Client: The target is a lipocalin-like domain-containing protein from Flavobacteriaceae.

Target sequence: MKMFKTILLLLCISIMPSCSSDDSNNNQGDNNSFFTKIDGEDFDADFASGFVTTFNTTITISGSDGNGKEVTLIFPITATAGSTYTIQSLDFVASYNADENDVSMANSEGSITITSHDTDDKRVSGTFNFVTEPVMVGSSNGYTFTEGSFDVKYTEL

Starting minibinder: QKIDFVQMGEILYYVDKNPEEFPGINLKKYSLKEIYKKFFKIAGDDGMLTLEELEEFLEELASQ

Here is the predicted structure of the unmutated complex.
């Protein structure tokens, strides 16, 4: 039953608080974009960022309004143009914070399609749609995400 | 250190691609909804796992 200890230690190293990076808007000419409709209302993120952890297995992309709303997408780093991942395959994880107490995750419907991935420039773009359901005690809200798109430069942590 | 839902997504992807490192875990036995419920049941109010809680989560996913 101790088979997980090595992986757990690696996970400890890979947990990165977002507060330590100056790269959120560094001198790399950040032209990040992240857009979706949430229950039919436009969400055009004021902040969009991406990262890859020391596991080097997935890319995490998030879009935020800076006021507690944040959409997060996770998909394989091996994605290339035309790659499509579904929520059901476990290759695509999507979540939404409407605020710190209103967390929901996609668990049945959704997909992401990668439209380009430049591994030299560390920039990835794609489209998505999904439906979230509440996952925390006291949370009752699910949301529908349509017309999602992003074009984001990511940092290797 | 604590594990949130982002790290959970990375862990699930890693487990799915490395089955020999996690004998007894078959994620395909579970719906994603069941997996998330197990995570948040263990995580509690802050939605985060300690390392001991992460071990408990992975053990619950194991078929043993």
């Amino acid at each position: 039953m101790k088979m997980f200890k090595t992986i757990l230690l690696l996970l400890c190293i890979s947990i990165m608080p977002s507060c330590s990076s100056d790269d959120s808007n560094n001198n790399q000419g950040d032209n990040n974009s992240f857009f979706t409709k949430i229950d039919g209302e436009d969400f055009d993120a004021d902040f969009a960022s991406g990262f890859v952890t020391t596991f080097n297995t997935t890319i995490t992309i998030s879009g935020s309004d800076g006021n507690g709303k944040e959409v997060t997408l996770i998909f394989p780093i091996t994605a290339t143009a035309g790659s499509t991942y579904t929520i059901q395959s476990l290759d695509f994880v999507a979540s939404y914070n409407a605020d710190e107490n209103d967390v929901s995750m996609a668990n049945s419907e959704g997909s992401i399609t990668i439209t380009s991935h430049d591994t030299d420039d560390k920039r990835v773009s794609g489209t998505f749609n999904f439906v979230t359901e509440p996952v925390m005690v006291g949370s009752s809200n699910g949301y529908t995400f349509t017309e999602g798109s992003f074009d984001v430069k990511y940092t290797e942590l | 250190q604590k594990i949130d839902f982002v790290q959970m997504g990375e862990i699930l992807y890693y487990v799915d691609k490395n089955p020999e490192e996690f004998p007894g875990i078959n994620l395909k036995k579970y719906s994603l909804k069941e997996i998330y419920k197990k995570f948040f049941k263990i995580a509690g109010d802050d939605g985060m796992l300690t390392l001991e809680e992460l071990e408990e989560f992975l053990e619950e996913l194991a078929s043993q």

Consultant: All the structures and binding effects here come from computation, not measurement.

Client: The first trial is Ile11Arg, in the binder's first helix, where isoleucine touches target Leu11. Is predicted binding stronger or weaker?

Consultant: Neither; about equal. The arginine's placement is uncertain, so its contacts offer no explanation. The starting sequence remains the working design.

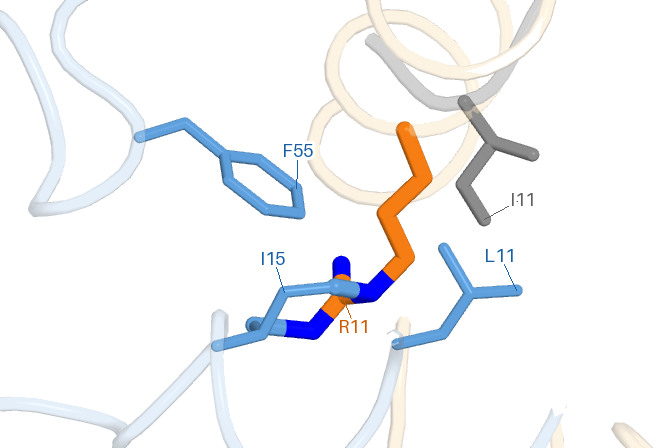
Ile11Arg near target Leu11, Ile15 and Phe55, with the old side chain gray, the new one orange and target residues blue. The close-ups each come from a single predicted structure, whose polar contacts are dashed; only those that persist from model to model count as bonds in the text.

Client: In the second helix, Tyr36 rests on target Met105 and Asn107. What affinity change is expected for Tyr36Trp?

Consultant: A large increase, making this the working design. Tryptophan lies against target Val93 and Met105, and its broader ring probably covers that hydrophobic surface better. The whole binder also shifts, so the benefit may not be purely local.

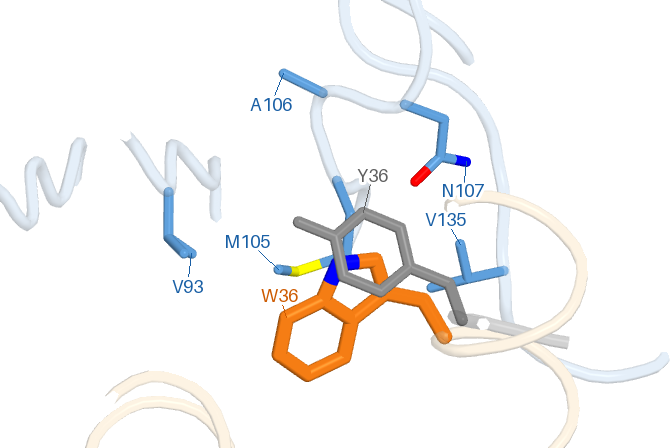
Tyr36Trp with target Val93, Met105, Asn107 and Val135.

Client: Lys17 forms a salt bridge with target Asp91, and third-helix Leu58 touches target Phe4 and Ile7. Does Lys17Asn/Leu58Met undermine the working design's predicted binding?

Consultant: Yes, it does. Asn17 finds no lasting partner, and Met58 moves to target Leu8. Losing the charge pair is a plausible cause, but the two substitutions cannot be separated.

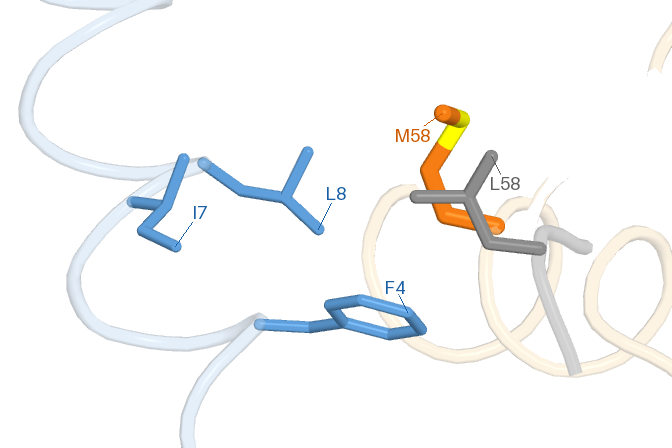
Leu58Met with target Phe4, Ile7 and Leu8.

Client: Leu27, in a binder loop, sits against target Leu90. Does Leu27Tyr weaken the modelled interaction?

Consultant: Yes, it weakens it. Tyrosine still reaches Leu90, but contacts with target Met3, Phe4 and Ile7 disappear elsewhere. Perhaps the bulkier ring disturbs how the binder sits.

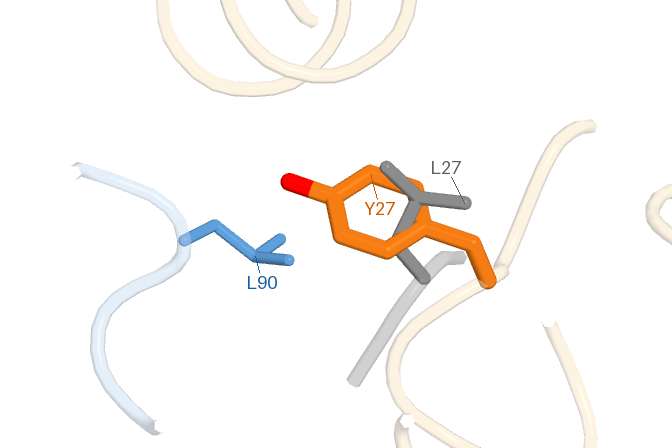
Leu27Tyr beside target Leu90.

Client: Second-helix Phe40 covers target Val103, Met105, Val135 and Met136. Is Phe40Ser predicted to bind more strongly or more weakly?

Consultant: More weakly. Serine hydrogen-bonds to the backbone of Val135, which apparently cannot replace a ring's coverage of that hydrophobic patch.

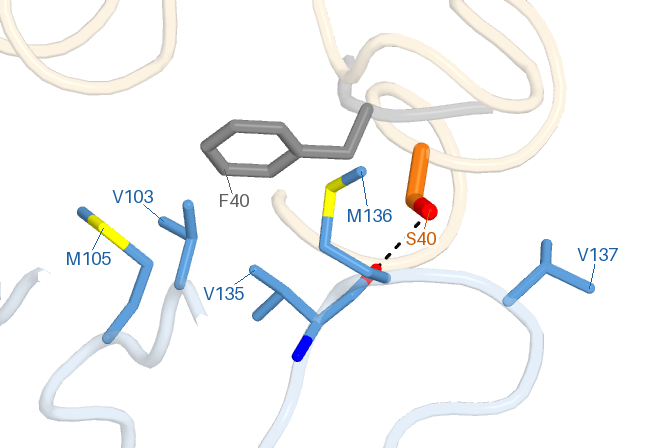
Phe40Ser with target Val103, Met105, Val135 and Met136.

Client: In the working design, Ile11 touches target Ile7 and Phe55. What is the expected affinity change for Ile11Thr?

Consultant: None to speak of. Threonine only grazes target Ile7 and Leu11. Together with the arginine result, this suggests the position contributes little.

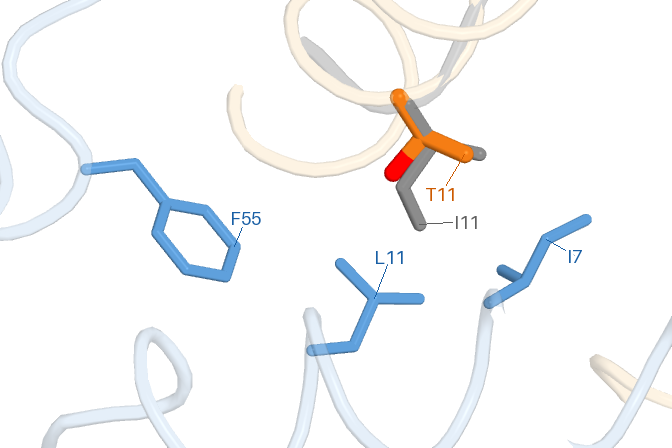
Ile11Thr near target Ile7, Leu11 and Phe55.

Client: Glu10 hydrogen-bonds to target Thr53 and Thr58 and touches Phe55, while Leu58 meets target Phe4 and Ile7. Does Glu10Phe/Leu58Ala undermine predicted binding?

Consultant: Yes, it undermines it. Phe10 keeps contact with Phe55 but cannot hydrogen-bond to the threonines, and Ala58 scarcely reaches Phe4. Either loss could be responsible.

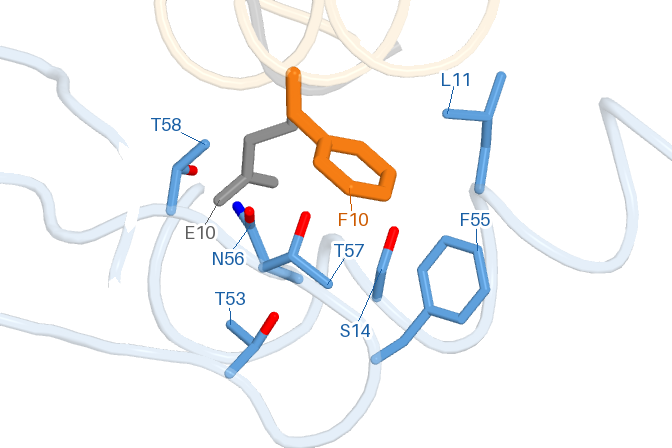
Glu10Phe with target Thr53, Phe55, Thr57 and Thr58.

Client: Second-helix Lys37 brushes target Pro134 and Val135. Does Lys37Met weaken the modelled interaction?

Consultant: No, it is essentially unaffected. Methionine settles against Val135, but that extra hydrophobic contact seems to add little, and the working design stands.

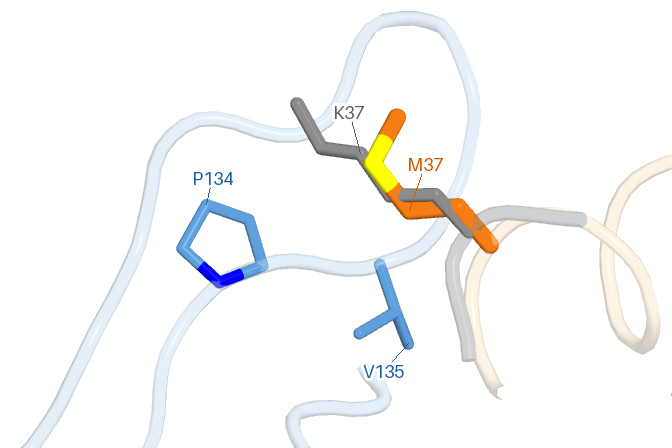
Lys37Met with target Pro134 and Val135.

Client: Take that lightly engaged Lys37 together with loop residue Gly47, which has no regular target contact. Is predicted binding for Lys37Gln/Gly47Lys stronger or weaker?

Consultant: Stronger, and both substitutions join the working design. Gln37 rests on target Val135, while Lys47 hydrogen-bonds to the backbone of target Glu100 and lies along Val103 and Met136. The wider interface may outweigh a lost salt bridge between binder Lys33 and target Glu133, though neither substitution can take the credit alone.

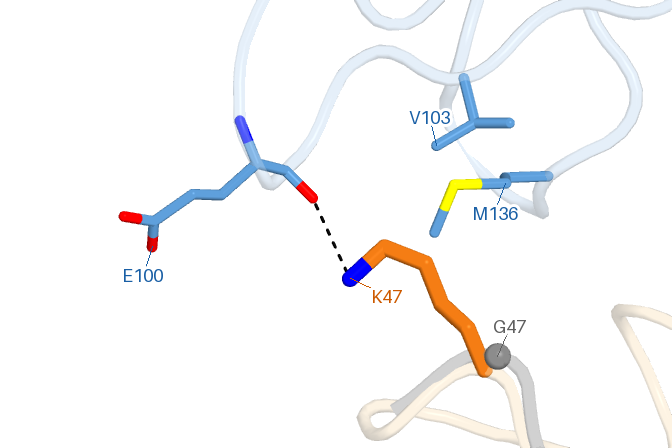
Gly47Lys with target Glu100, Val103 and Met136.

Client: First-helix Asp16 touches target Leu90 and lies near the similarly charged Asp91. What affinity change is expected for Asp16Tyr?

Consultant: A decrease. Tyrosine keeps the Leu90 contact and removes the apparent repulsion, while binder Gln1 loses touch with target Ile15. These contacts do not really explain the drop.

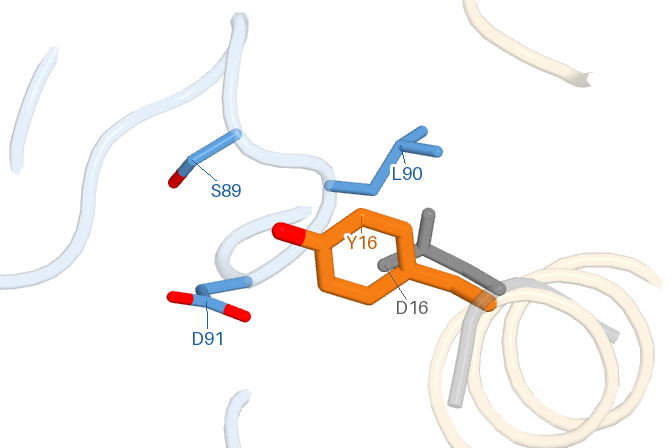
Asp16Tyr with target Ser89, Leu90 and Asp91.

Client: Phe40 still spans target Val103, Met105, Val135 and Met136. Does Phe40Leu undermine the predicted binding?

Consultant: Yes, severely. Leucine holds only Val135, and binder Phe5 loses target Thr72 and Ser95. Hydrophobicity alone seems insufficient without a ring's breadth, although the contacts leave it unclear why leucine costs more than serine did.

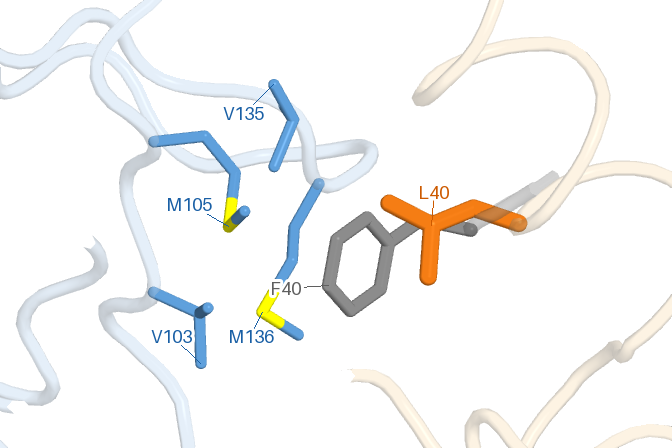
Phe40Leu with target Val103, Met105, Val135 and Met136.

Client: Against that same patch, does Phe40Trp weaken the modelled interaction?

Consultant: No, it is essentially unchanged. Tryptophan covers target Val103, Met105 and Val135, though not Met136. Another large aromatic apparently serves as well, but with no gain, Phe40 stays.

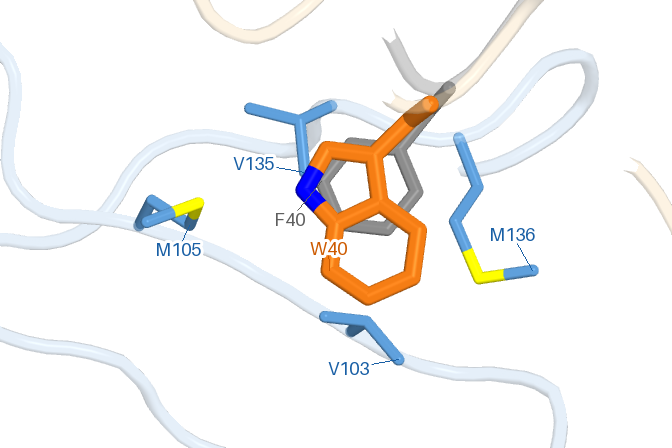
Phe40Trp with target Val103, Met105, Val135 and Met136.

Client: First-helix Phe5 lies on target Thr72, Ser95 and Met105. Stronger or weaker predicted binding for Phe5His?

Consultant: Stronger, so His5 enters the working design. It hydrogen-bonds to Ser95 and touches target Val103 and Met105, while binder Glu10 gains a hydrogen bond to target Thr57. A polar ring probably suits this boundary between hydroxyl and hydrophobic side chains.

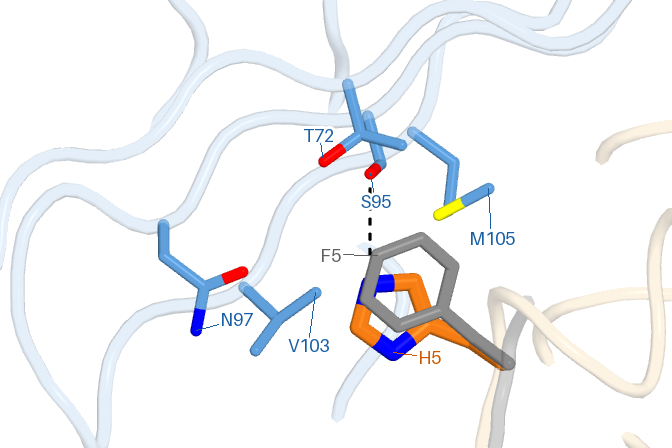
Phe5His with target Thr72, Ser95, Val103 and Met105.

Client: Glu10 now hydrogen-bonds to target Thr53 and Thr57, and Phe40 covers its usual patch. What is the expected affinity change for Glu10Asp/Phe40His?

Consultant: A large decrease. Asp10 bonds to target Thr53, Thr57 and Thr58, whereas His40 keeps Val135 and Met136 but loses Val103 and Met105. Given the earlier trials at position 40, the smaller, polar ring is the likelier cause, but it is not tested alone.

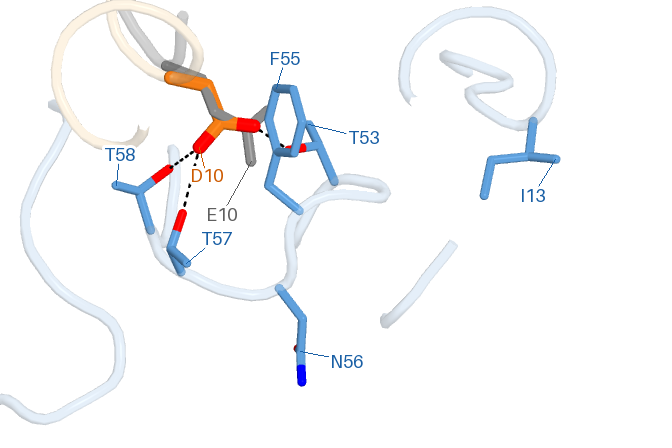
Glu10Asp with target Thr53, Thr57 and Thr58.

Client: In the current model, Lys47 hydrogen-bonds to target Asn101 and touches Met136. Does Lys47Asn undermine predicted binding?

Consultant: No, it keeps pace, although asparagine only skims target Asn101, Val103 and Met136. Lysine's particular contacts look dispensable, but the working design keeps it.

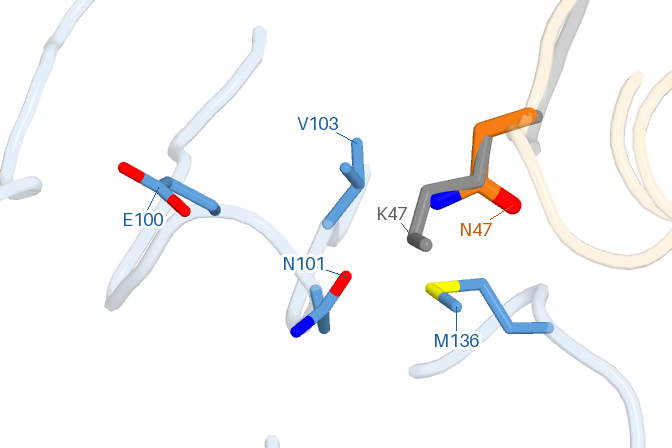
Lys47Asn near target Asn101, Val103 and Met136.

Client: Loop residue Glu21 has no consistent contact with the target. Does Glu21Asp weaken the modelled interaction?

Consultant: No, it is much the same. Aspartate has no stable partner either, so shortening this side chain probably matters little.

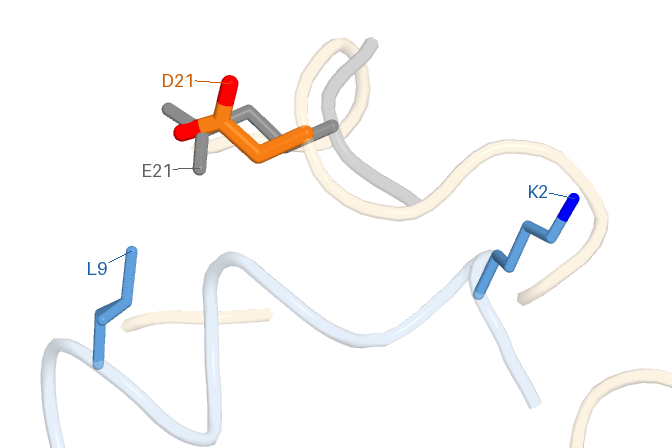
Glu21Asp shown with target Lys2 and Leu9.

Client: Loop residue Phe22 grazes target Thr6, and Lys47 engages target Asn101 and Met136. Is Phe22Leu/Lys47Ala predicted to be stronger or weaker?

Consultant: Neither; about equal. Leu22 settles against target Phe4 and Ile7, while Ala47 hardly reaches Met136. The effects may cancel, or both may be small, as the asparagine result suggests for position 47. Neither substitution is kept.

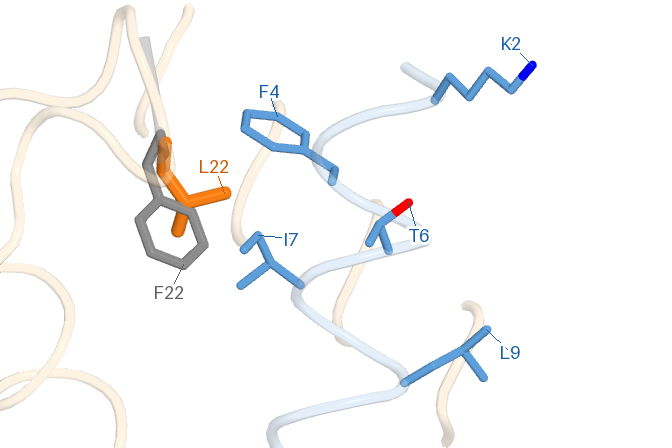
Phe22Leu with target Phe4, Thr6 and Ile7.

Client: Which design comes out best overall?

Consultant: The one carrying Phe5His/Tyr36Trp/Lys37Gln/Gly47Lys. It is predicted to bind far better than the start, and its interface is modelled with confidence.

Final sequence: QKIDHVQMGEILYYVDKNPEEFPGINLKKYSLKEIWQKFFKIAGDDKMLTLEELEEFLEELASQ

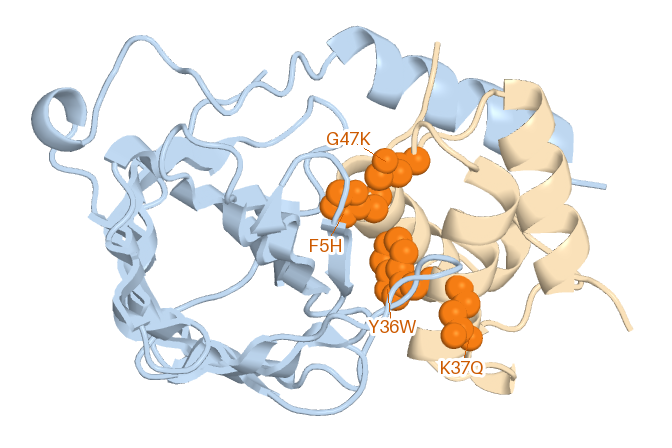
The final complex, with the target pale blue, the binder pale orange and side chains that differ from the start as orange spheres.

Client: So what does this target want from a binder?

Consultant: The predictions favor large aromatics over the target's hydrophobic patch of Val103, Met105, Val135 and Met136: tryptophan at binder position 36, and phenylalanine or tryptophan at 40. At the edge of that patch, they favor histidine at 5, which can hydrogen-bond to target Ser95.

They also support keeping Leu27 against target Leu90. An acidic residue at 10 for the target's threonines, and Lys17 for target Asp91, look worth keeping too, though both were changed only in paired substitutions. Gln37 and Lys47 help as a pair, yet position 47 tolerates shorter residues, and 11 and 21 accept the changes tried.

The predictions argue against smaller side chains at 40, even hydrophobic leucine, and against tyrosine at 16 or 27. Extra contacts with the target's N-terminal stretch bring no consistent predicted gain.